# Antibody variants against isomaltosyltransferase

The target is isomaltosyltransferase (ctsY) from Sporosarcina globispora.

Target sequence: VEYEAEFGVQSGVSTNTNHAGYTGTGFVDGFETLGDNVAFDVSVKAAGTYTMKVRYSSGAGNGSRAIYVNNTKVTDLALPQTTSWDTWGTATFSVSLSTGLNTVKVSYDGTSSLGINFDNIAIV

Starting antibody Fv, numbered sequentially along each chain: VH: EVQLVESGGGLVQPGRSLRLSCAASGFTFDDYAIHWVRLAPGKGLEWVSGISWDSGSIGYADSVKGRFTISRDNAKNSLYLQMNSLRAEDTALYYCAKDRFFRKESYAFDVWGQGTTVTVSS VL: QSVVTQPPSASGSLGQSVTISCTGTSSDVGGHNYVSWYQQHPGKAPKLMIFYVSQRPSGVPDRFSGSKSGNTASLTVSGLQAEDEADYYCSSYAGSNLVFGGGTKLTVL

Predicted complex (target, then binder):
Amino acid sequence: VEYEAEFGVQSGVSTNTNHAGYTGTGFVDGFETLGDNVAFDVSVKAAGTYTMKVRYSSGAGNGSRAIYVNNTKVTDLALPQTTSWDTWGTATFSVSLSTGLNTVKVSYDGTSSLGINFDNIAIV
Amino acid sequence: EVQLVESGGGLVQPGRSLRLSCAASGFTFDDYAIHWVRLAPGKGLEWVSGISWDSGSIGYADSVKGRFTISRDNAKNSLYLQMNSLRAEDTALYYCAKDRFFRKESYAFDVWGQGTTVTVSS
Amino acid sequence: QSVVTQPPSASGSLGQSVTISCTGTSSDVGGHNYVSWYQQHPGKAPKLMIFYVSQRPSGVPDRFSGSKSGNTASLTVSGLQAEDEADYYCSSYAGSNLVFGGGTKLTVL
């Protein structure tokens, strides 16, 4: 199941389309200020450990974003540099999810770096 | 103090060339995209051209494409606009302007120079 | 191809609010969120007042606000002060180009 960034709940960020190769109707950029984020309601049938992936572009260098689940920080997800802003990579992380709805947030916090283009997040 | 200072404007006849320069100081020049924007009497502001921090992405307005060339020299903290085959409608005050976002486009210009005037007249 | 339209003038009294429109198409204002507003006083360079439709740079008073609905972006200046008298320009990403509106002269009465 893929969750498009442009359909998440956006705070401090914006949806744009000026780089090729995104899925859906756009990507999200504008991660500049602490607390800027996109949040998703991720539903699973059973509690457990899940592998999730972020599809992103990081044309200026090795970036990072904090991942929160149900308001608890899970990781600082490394987003290795992509060849260009029109080239997309994937980064994966493990997360414990509860049965039913979980709020998953991709956030710019005090340990985050660089601008990125955020395309989607998915359970692998 | 963050500054952009344009130079190289002047009066020229149609069909001739000019080269504009923009000197940057007070910030790390090679971390930001820089653009040329012009202000013409009766027409307001018009985007002319932009260049990314590493020169890997360059754009031109349709009205100047094929005649103008943007370039930058990051070692000299300088932006250039080579303007060939000048026309009367190129008459304007030319600004250089800095994109606000570190090594990414935002198309929001937080620092502008004072401008340099180009007049194309017979 | 892209044209963004602003009213050529607007006015309001001290302390009142004024809204300036910036109307484009689905290819620019309606299709992207790279929309900015600039204030320009006579003889001065433009100053960025709003970016990403509605966000303010540090140092810009909160009486300046931006919004967008469909193909029209709006700048609202509340609590008008004498120094707000200036030309105002919107800009929008438009595919391969950036486009500016024709400008609005704001007069404070």

All structures and binding effects here are computed predictions, not laboratory measurements.

## Light-chain Tyr34Arg and Gln55Arg

Problem: What is the expected affinity change with light-chain Tyr34Arg and Gln55Arg?

Solution: A large decrease, so the start remains the working design. Light-chain Tyr34 lies against target Asn16, Asn18 and Asp29, hydrogen-bonding to Asn18 and Asp29, while light-chain Gln55 bonds to the target's Gly12 backbone. The variant cannot be placed reliably, and neither edit can be blamed alone.

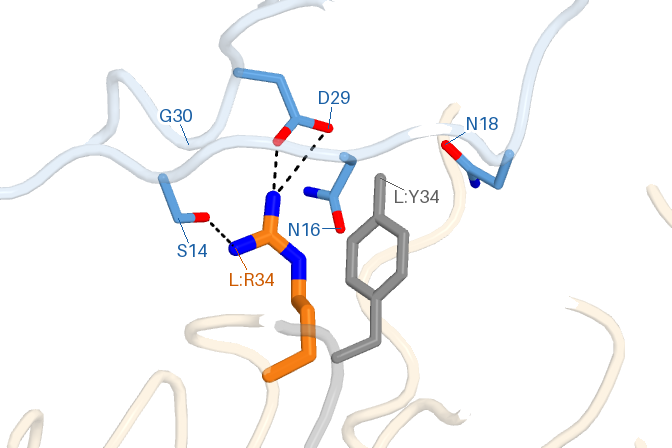
Light-chain Tyr34Arg, old side chain gray and new orange, with target Asn16, Asn18 and Asp29 in blue. In every panel, a dashed line is a polar contact in that particular model; the description keeps to bonds found in a majority of the models.

## Light-chain Gln55Arg and Tyr93His

Problem: Do light-chain Gln55Arg and Tyr93His reduce affinity?

Solution: No, predicted affinity seems steady, and neither is kept. Light-chain Arg55 retains the bond to target Gly12 and adds a salt bridge to Asp36, but light-chain His93 only grazes target Asn18, where tyrosine packs. These effects may cancel.

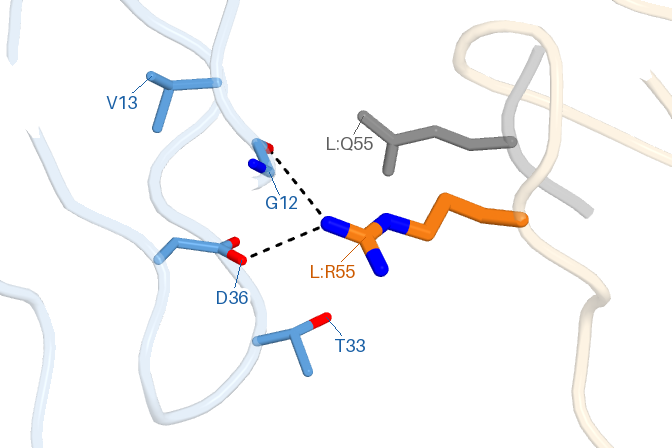
Light-chain Gln55Arg with target Gly12 and Asp36.

## Light-chain Tyr52Asn and Gln55Lys

Problem: Say we introduce light-chain Tyr52Asn and Gln55Lys. Gain, loss, or no real change?

Solution: A predicted gain, and both carry forward. Light-chain Lys55 keeps the bond to target Gly12, rests against it and pairs with negatively charged Asp36. Light-chain Asn52 largely gives up tyrosine's contacts with target Gly30 and Glu32, while light-chain Phe51 now meets Glu32. The salt bridge plausibly helps, though neither edit is isolated.

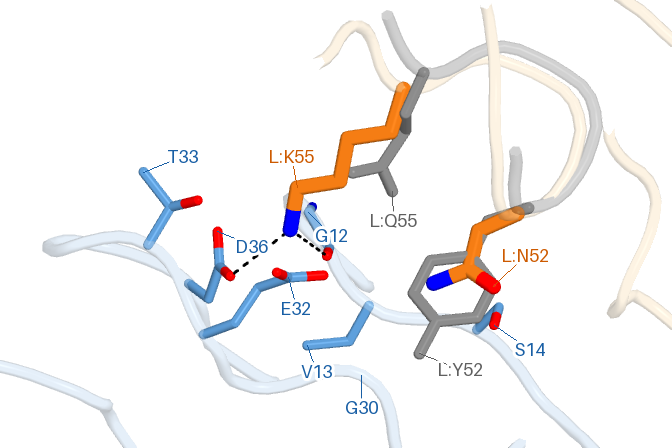
Light-chain Tyr52Asn and Gln55Lys with target Gly12, Gly30, Glu32 and Asp36.

## Light-chain Lys55Met

Problem: Can light-chain Lys55Met out-bind the working design?

Solution: No, it is predicted to fall far short, so lysine stays. No dependable binding arrangement emerges. Methionine is similar in length but uncharged, suggesting that pairing with target Asp36 matters.

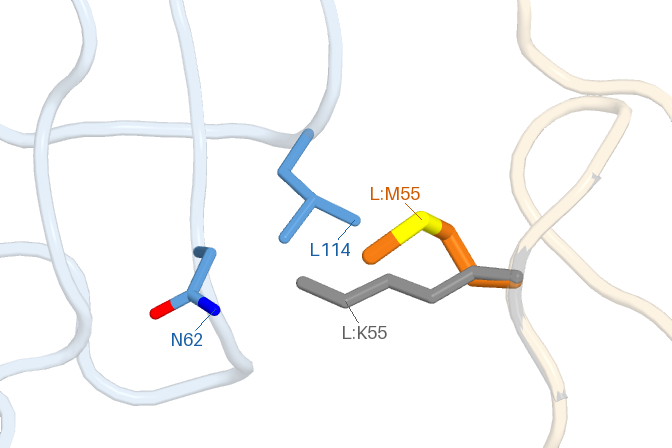
Light-chain Lys55Met with target Asn62 and Leu114, the old binder overlaid on the new pose.

## Heavy-chain Lys104Gln and light-chain Asn52Tyr

Problem: What affinity change is expected from heavy-chain Lys104Gln with light-chain Asn52Tyr?

Solution: A large decrease, and both are dropped. Heavy-chain Lys104 lies against target Asp29, Trp85 and Gly115, forming a salt bridge to Asp29 and a hydrogen bond to Asn117. The variant's placement is uncertain. Because the start accommodates light-chain Tyr52, the lost charge is the likelier cause.

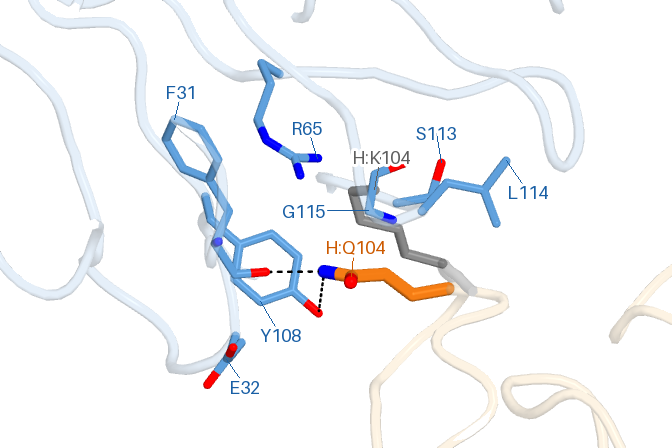
Heavy-chain Lys104Gln with target Glu32, Leu114 and Gly115, the old binder overlaid on the new pose.

## Light-chain Tyr34Trp and Asn52Tyr

Problem: Do light-chain Tyr34Trp and Asn52Tyr reduce affinity?

Solution: Yes, predicted affinity drops sharply, and neither is kept. The modelled complex is too uncertain to interpret. Tryptophan is bulkier than tyrosine and lacks its hydroxyl, so it may fit poorly beside target Asn18 and Asp29, but the paired edit prevents firm attribution.

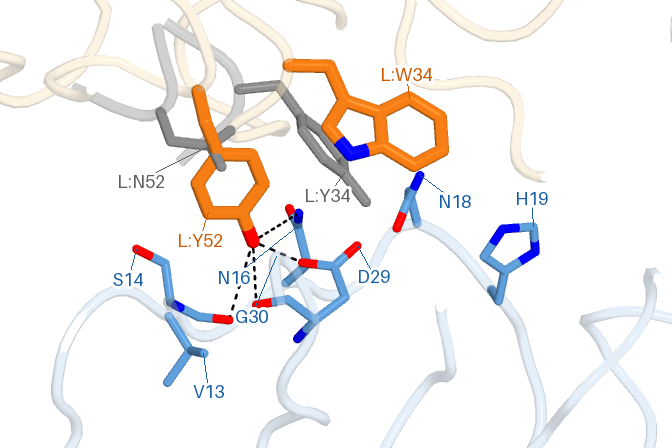
Light-chain Tyr34Trp and Asn52Tyr with target Asn16, Asn18, Asp29 and Gly30.

## Light-chain Tyr34Gln

Problem: Say we make light-chain Tyr34Gln. Gain, loss, or no real change?

Solution: A large predicted loss, so tyrosine stays. Glutamine only brushes target Ser14, Asn16 and Asp29, reproducing neither tyrosine's packing nor its hydrogen bonds. Polarity alone appears insufficient here.

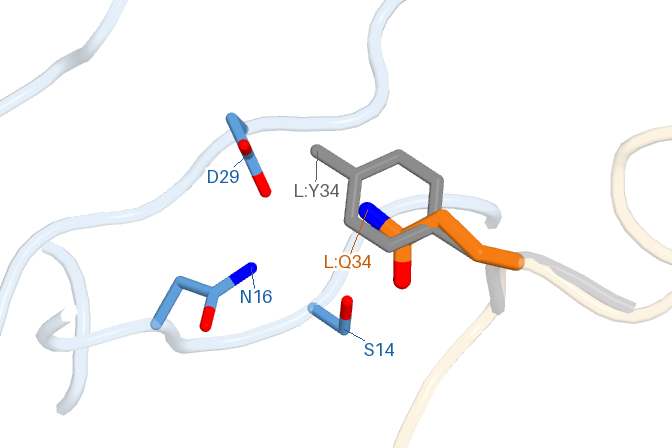
Light-chain Tyr34Gln with target Ser14, Asn16 and Asp29, the old binder overlaid on the new pose.

## Light-chain Tyr34Leu

Problem: Can light-chain Tyr34Leu out-bind the working design?

Solution: No, it falls short in the prediction and is set aside. Leucine still sits against target Asn16 and Asn18, but loses the packing on Asp29 and cannot supply tyrosine's hydrogen bonds. Hydrophobic contact seems to replace only part of tyrosine's role.

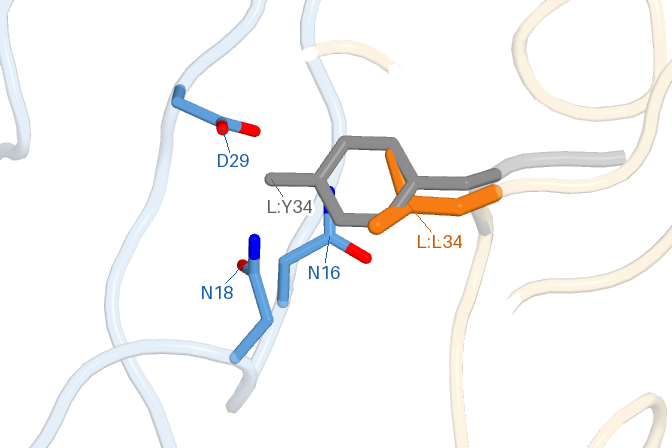
Light-chain Tyr34Leu with target Asn16, Asn18 and Asp29.

## Light-chain His32Tyr

Problem: What is the expected affinity change for light-chain His32Tyr?

Solution: An increase, and the edit joins the working design. In CDR-L1, histidine only skims target Asn16 and Thr17, whereas tyrosine settles against Asn18. Its larger ring probably covers this polar surface better.

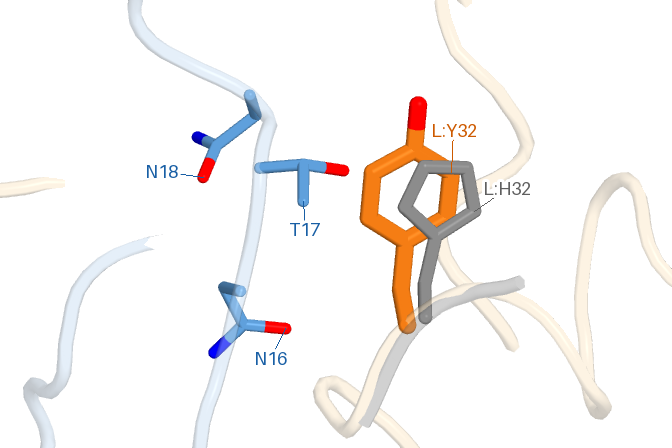
Light-chain His32Tyr with target Asn16, Thr17 and Asn18.

## Light-chain Tyr34Leu alongside Tyr32

Problem: With light-chain Tyr32 in place, does light-chain Tyr34Leu reduce affinity?

Solution: Yes, computed affinity falls steeply, so light-chain Tyr34 stays. Leucine packs only against target Asn18, without tyrosine's hydrogen bonds. Light-chain Tyr32 gains contact with target Thr17 but apparently cannot compensate.

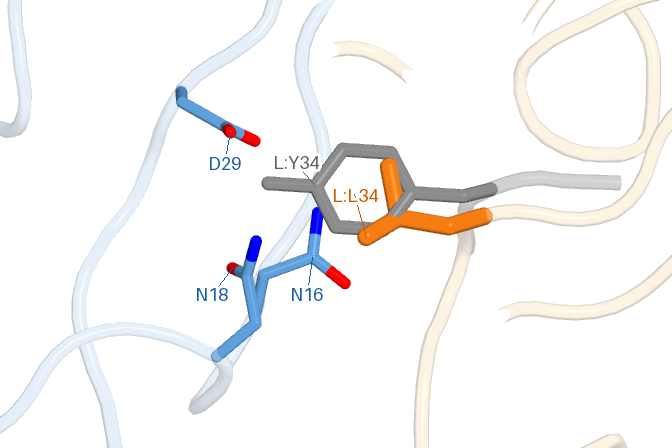
Light-chain Tyr34Leu with target Asn16, Asn18 and Asp29.

## Heavy-chain Phe101Trp

Problem: Say we introduce heavy-chain Phe101Trp. Gain, loss, or no real change?

Solution: A predicted gain, which carries forward. In CDR-H3, phenylalanine rests on target Glu32 and Gly115. Tryptophan instead covers Asp29 and Gly30 and hydrogen-bonds to Glu32. Its ring NH, a donor that phenylalanine lacks, likely suits this acidic patch. The gain comes despite heavy-chain Glu105 losing its contacts with target Asn18 and His19.

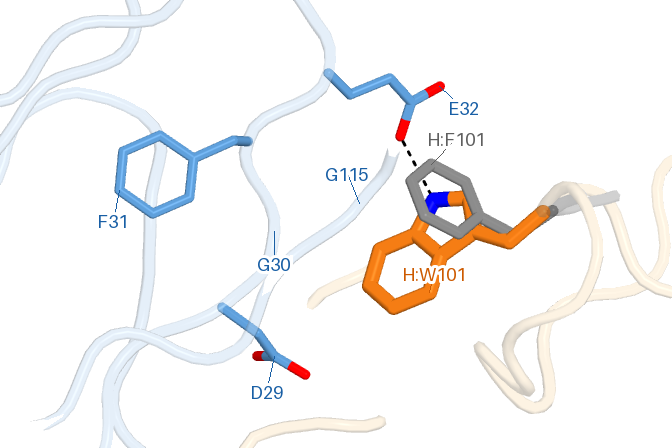
Heavy-chain Phe101Trp with target Asp29, Gly30, Glu32 and Gly115.

## Light-chain Tyr93Asn

Problem: Can light-chain Tyr93Asn out-bind the working design?

Solution: No, its modelled binding is weaker, and tyrosine stays. This CDR-L3 ring leans on target Asn18, which the shorter asparagine scarcely reaches. Histidine also loses that packing, suggesting that the position needs tyrosine's reach.

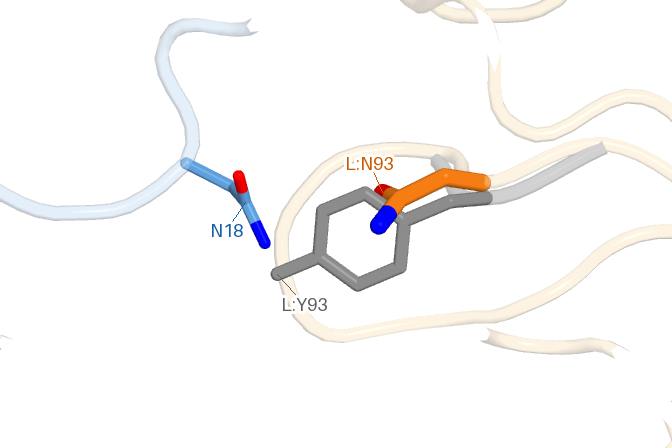
Light-chain Tyr93Asn with target Asn18.

## Heavy-chain Arg103Met

Problem: What affinity change is expected for heavy-chain Arg103Met?

Solution: A large decrease, so arginine stays. Both residues touch target Ala60 and bond through their backbone to Trp85, so their own contacts do not explain the result. Heavy-chain Trp101 does lose its hold on target Asp29 and Glu32. That shift, or reduced positive charge near an acidic surface, may contribute.

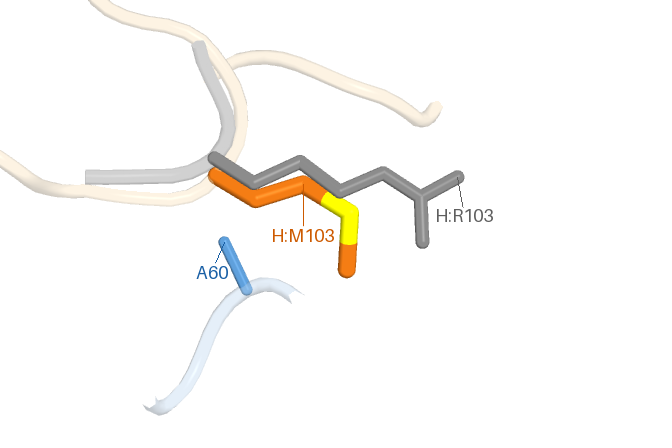
Heavy-chain Arg103Met with target Ala60.

## Heavy-chain Lys104Ile

Problem: Does heavy-chain Lys104Ile reduce affinity?

Solution: Yes, predicted affinity decreases greatly, and the edit is dropped. Isoleucine keeps only the contact with target Trp85, losing the Asp29 salt bridge and Asn117 hydrogen bond. Together with the glutamine variant, this suggests a need for lysine's long, positively charged side chain.

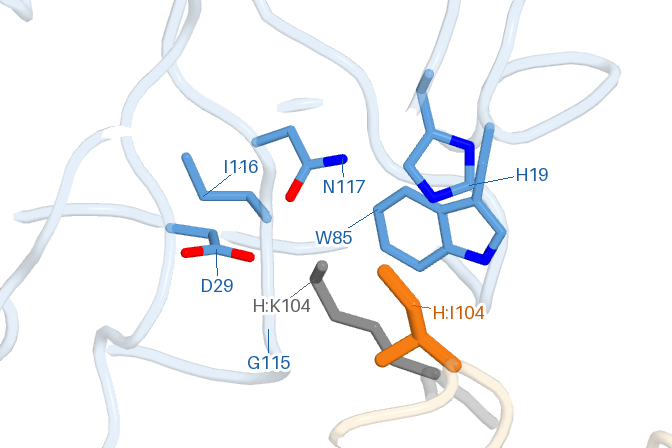
Heavy-chain Lys104Ile with target Asp29, Trp85, Gly115 and Asn117.

## The resulting design

The best of the series combines light-chain His32Tyr, Tyr52Asn and Gln55Lys with heavy-chain Phe101Trp. It is predicted to bind far better than the start, with a confidently modelled interface.

Final sequence: VH: EVQLVESGGGLVQPGRSLRLSCAASGFTFDDYAIHWVRLAPGKGLEWVSGISWDSGSIGYADSVKGRFTISRDNAKNSLYLQMNSLRAEDTALYYCAKDRWFRKESYAFDVWGQGTTVTVSS VL: QSVVTQPPSASGSLGQSVTISCTGTSSDVGGYNYVSWYQQHPGKAPKLMIFNVSKRPSGVPDRFSGSKSGNTASLTVSGLQAEDEADYYCSSYAGSNLVFGGGTKLTVL

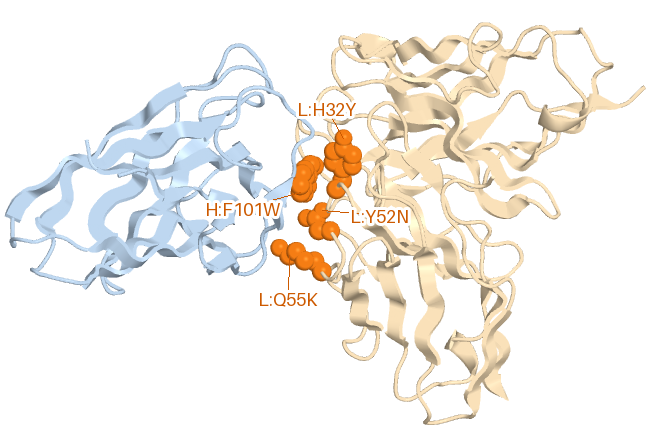
The whole final complex, target pale blue and binder pale orange, with side chains that differ from the start as orange spheres.

## What this target wants

The predictions favor positive side chains facing the target's acids: heavy-chain Lys104 at Asp29, light-chain Lys55 at Asp36 and, though never varied, heavy-chain Arg100 at Glu32. Heavy-chain Arg103 is also preferred over methionine, for less clear reasons.

They also favor aromatic rings bearing polar groups. Light-chain Tyr32, Tyr34 and Tyr93 gather around target Asn18, while heavy-chain Trp101 covers target Asp29 and Gly30 and bonds to Glu32. Light-chain position 52 can be small, at least alongside Lys55.

The changes to avoid, by these predictions, are removing the charge at heavy-chain 103 or 104 or light-chain 55, shrinking light-chain Tyr93 to asparagine, and replacing light-chain Tyr34, where every variant tried fares worse.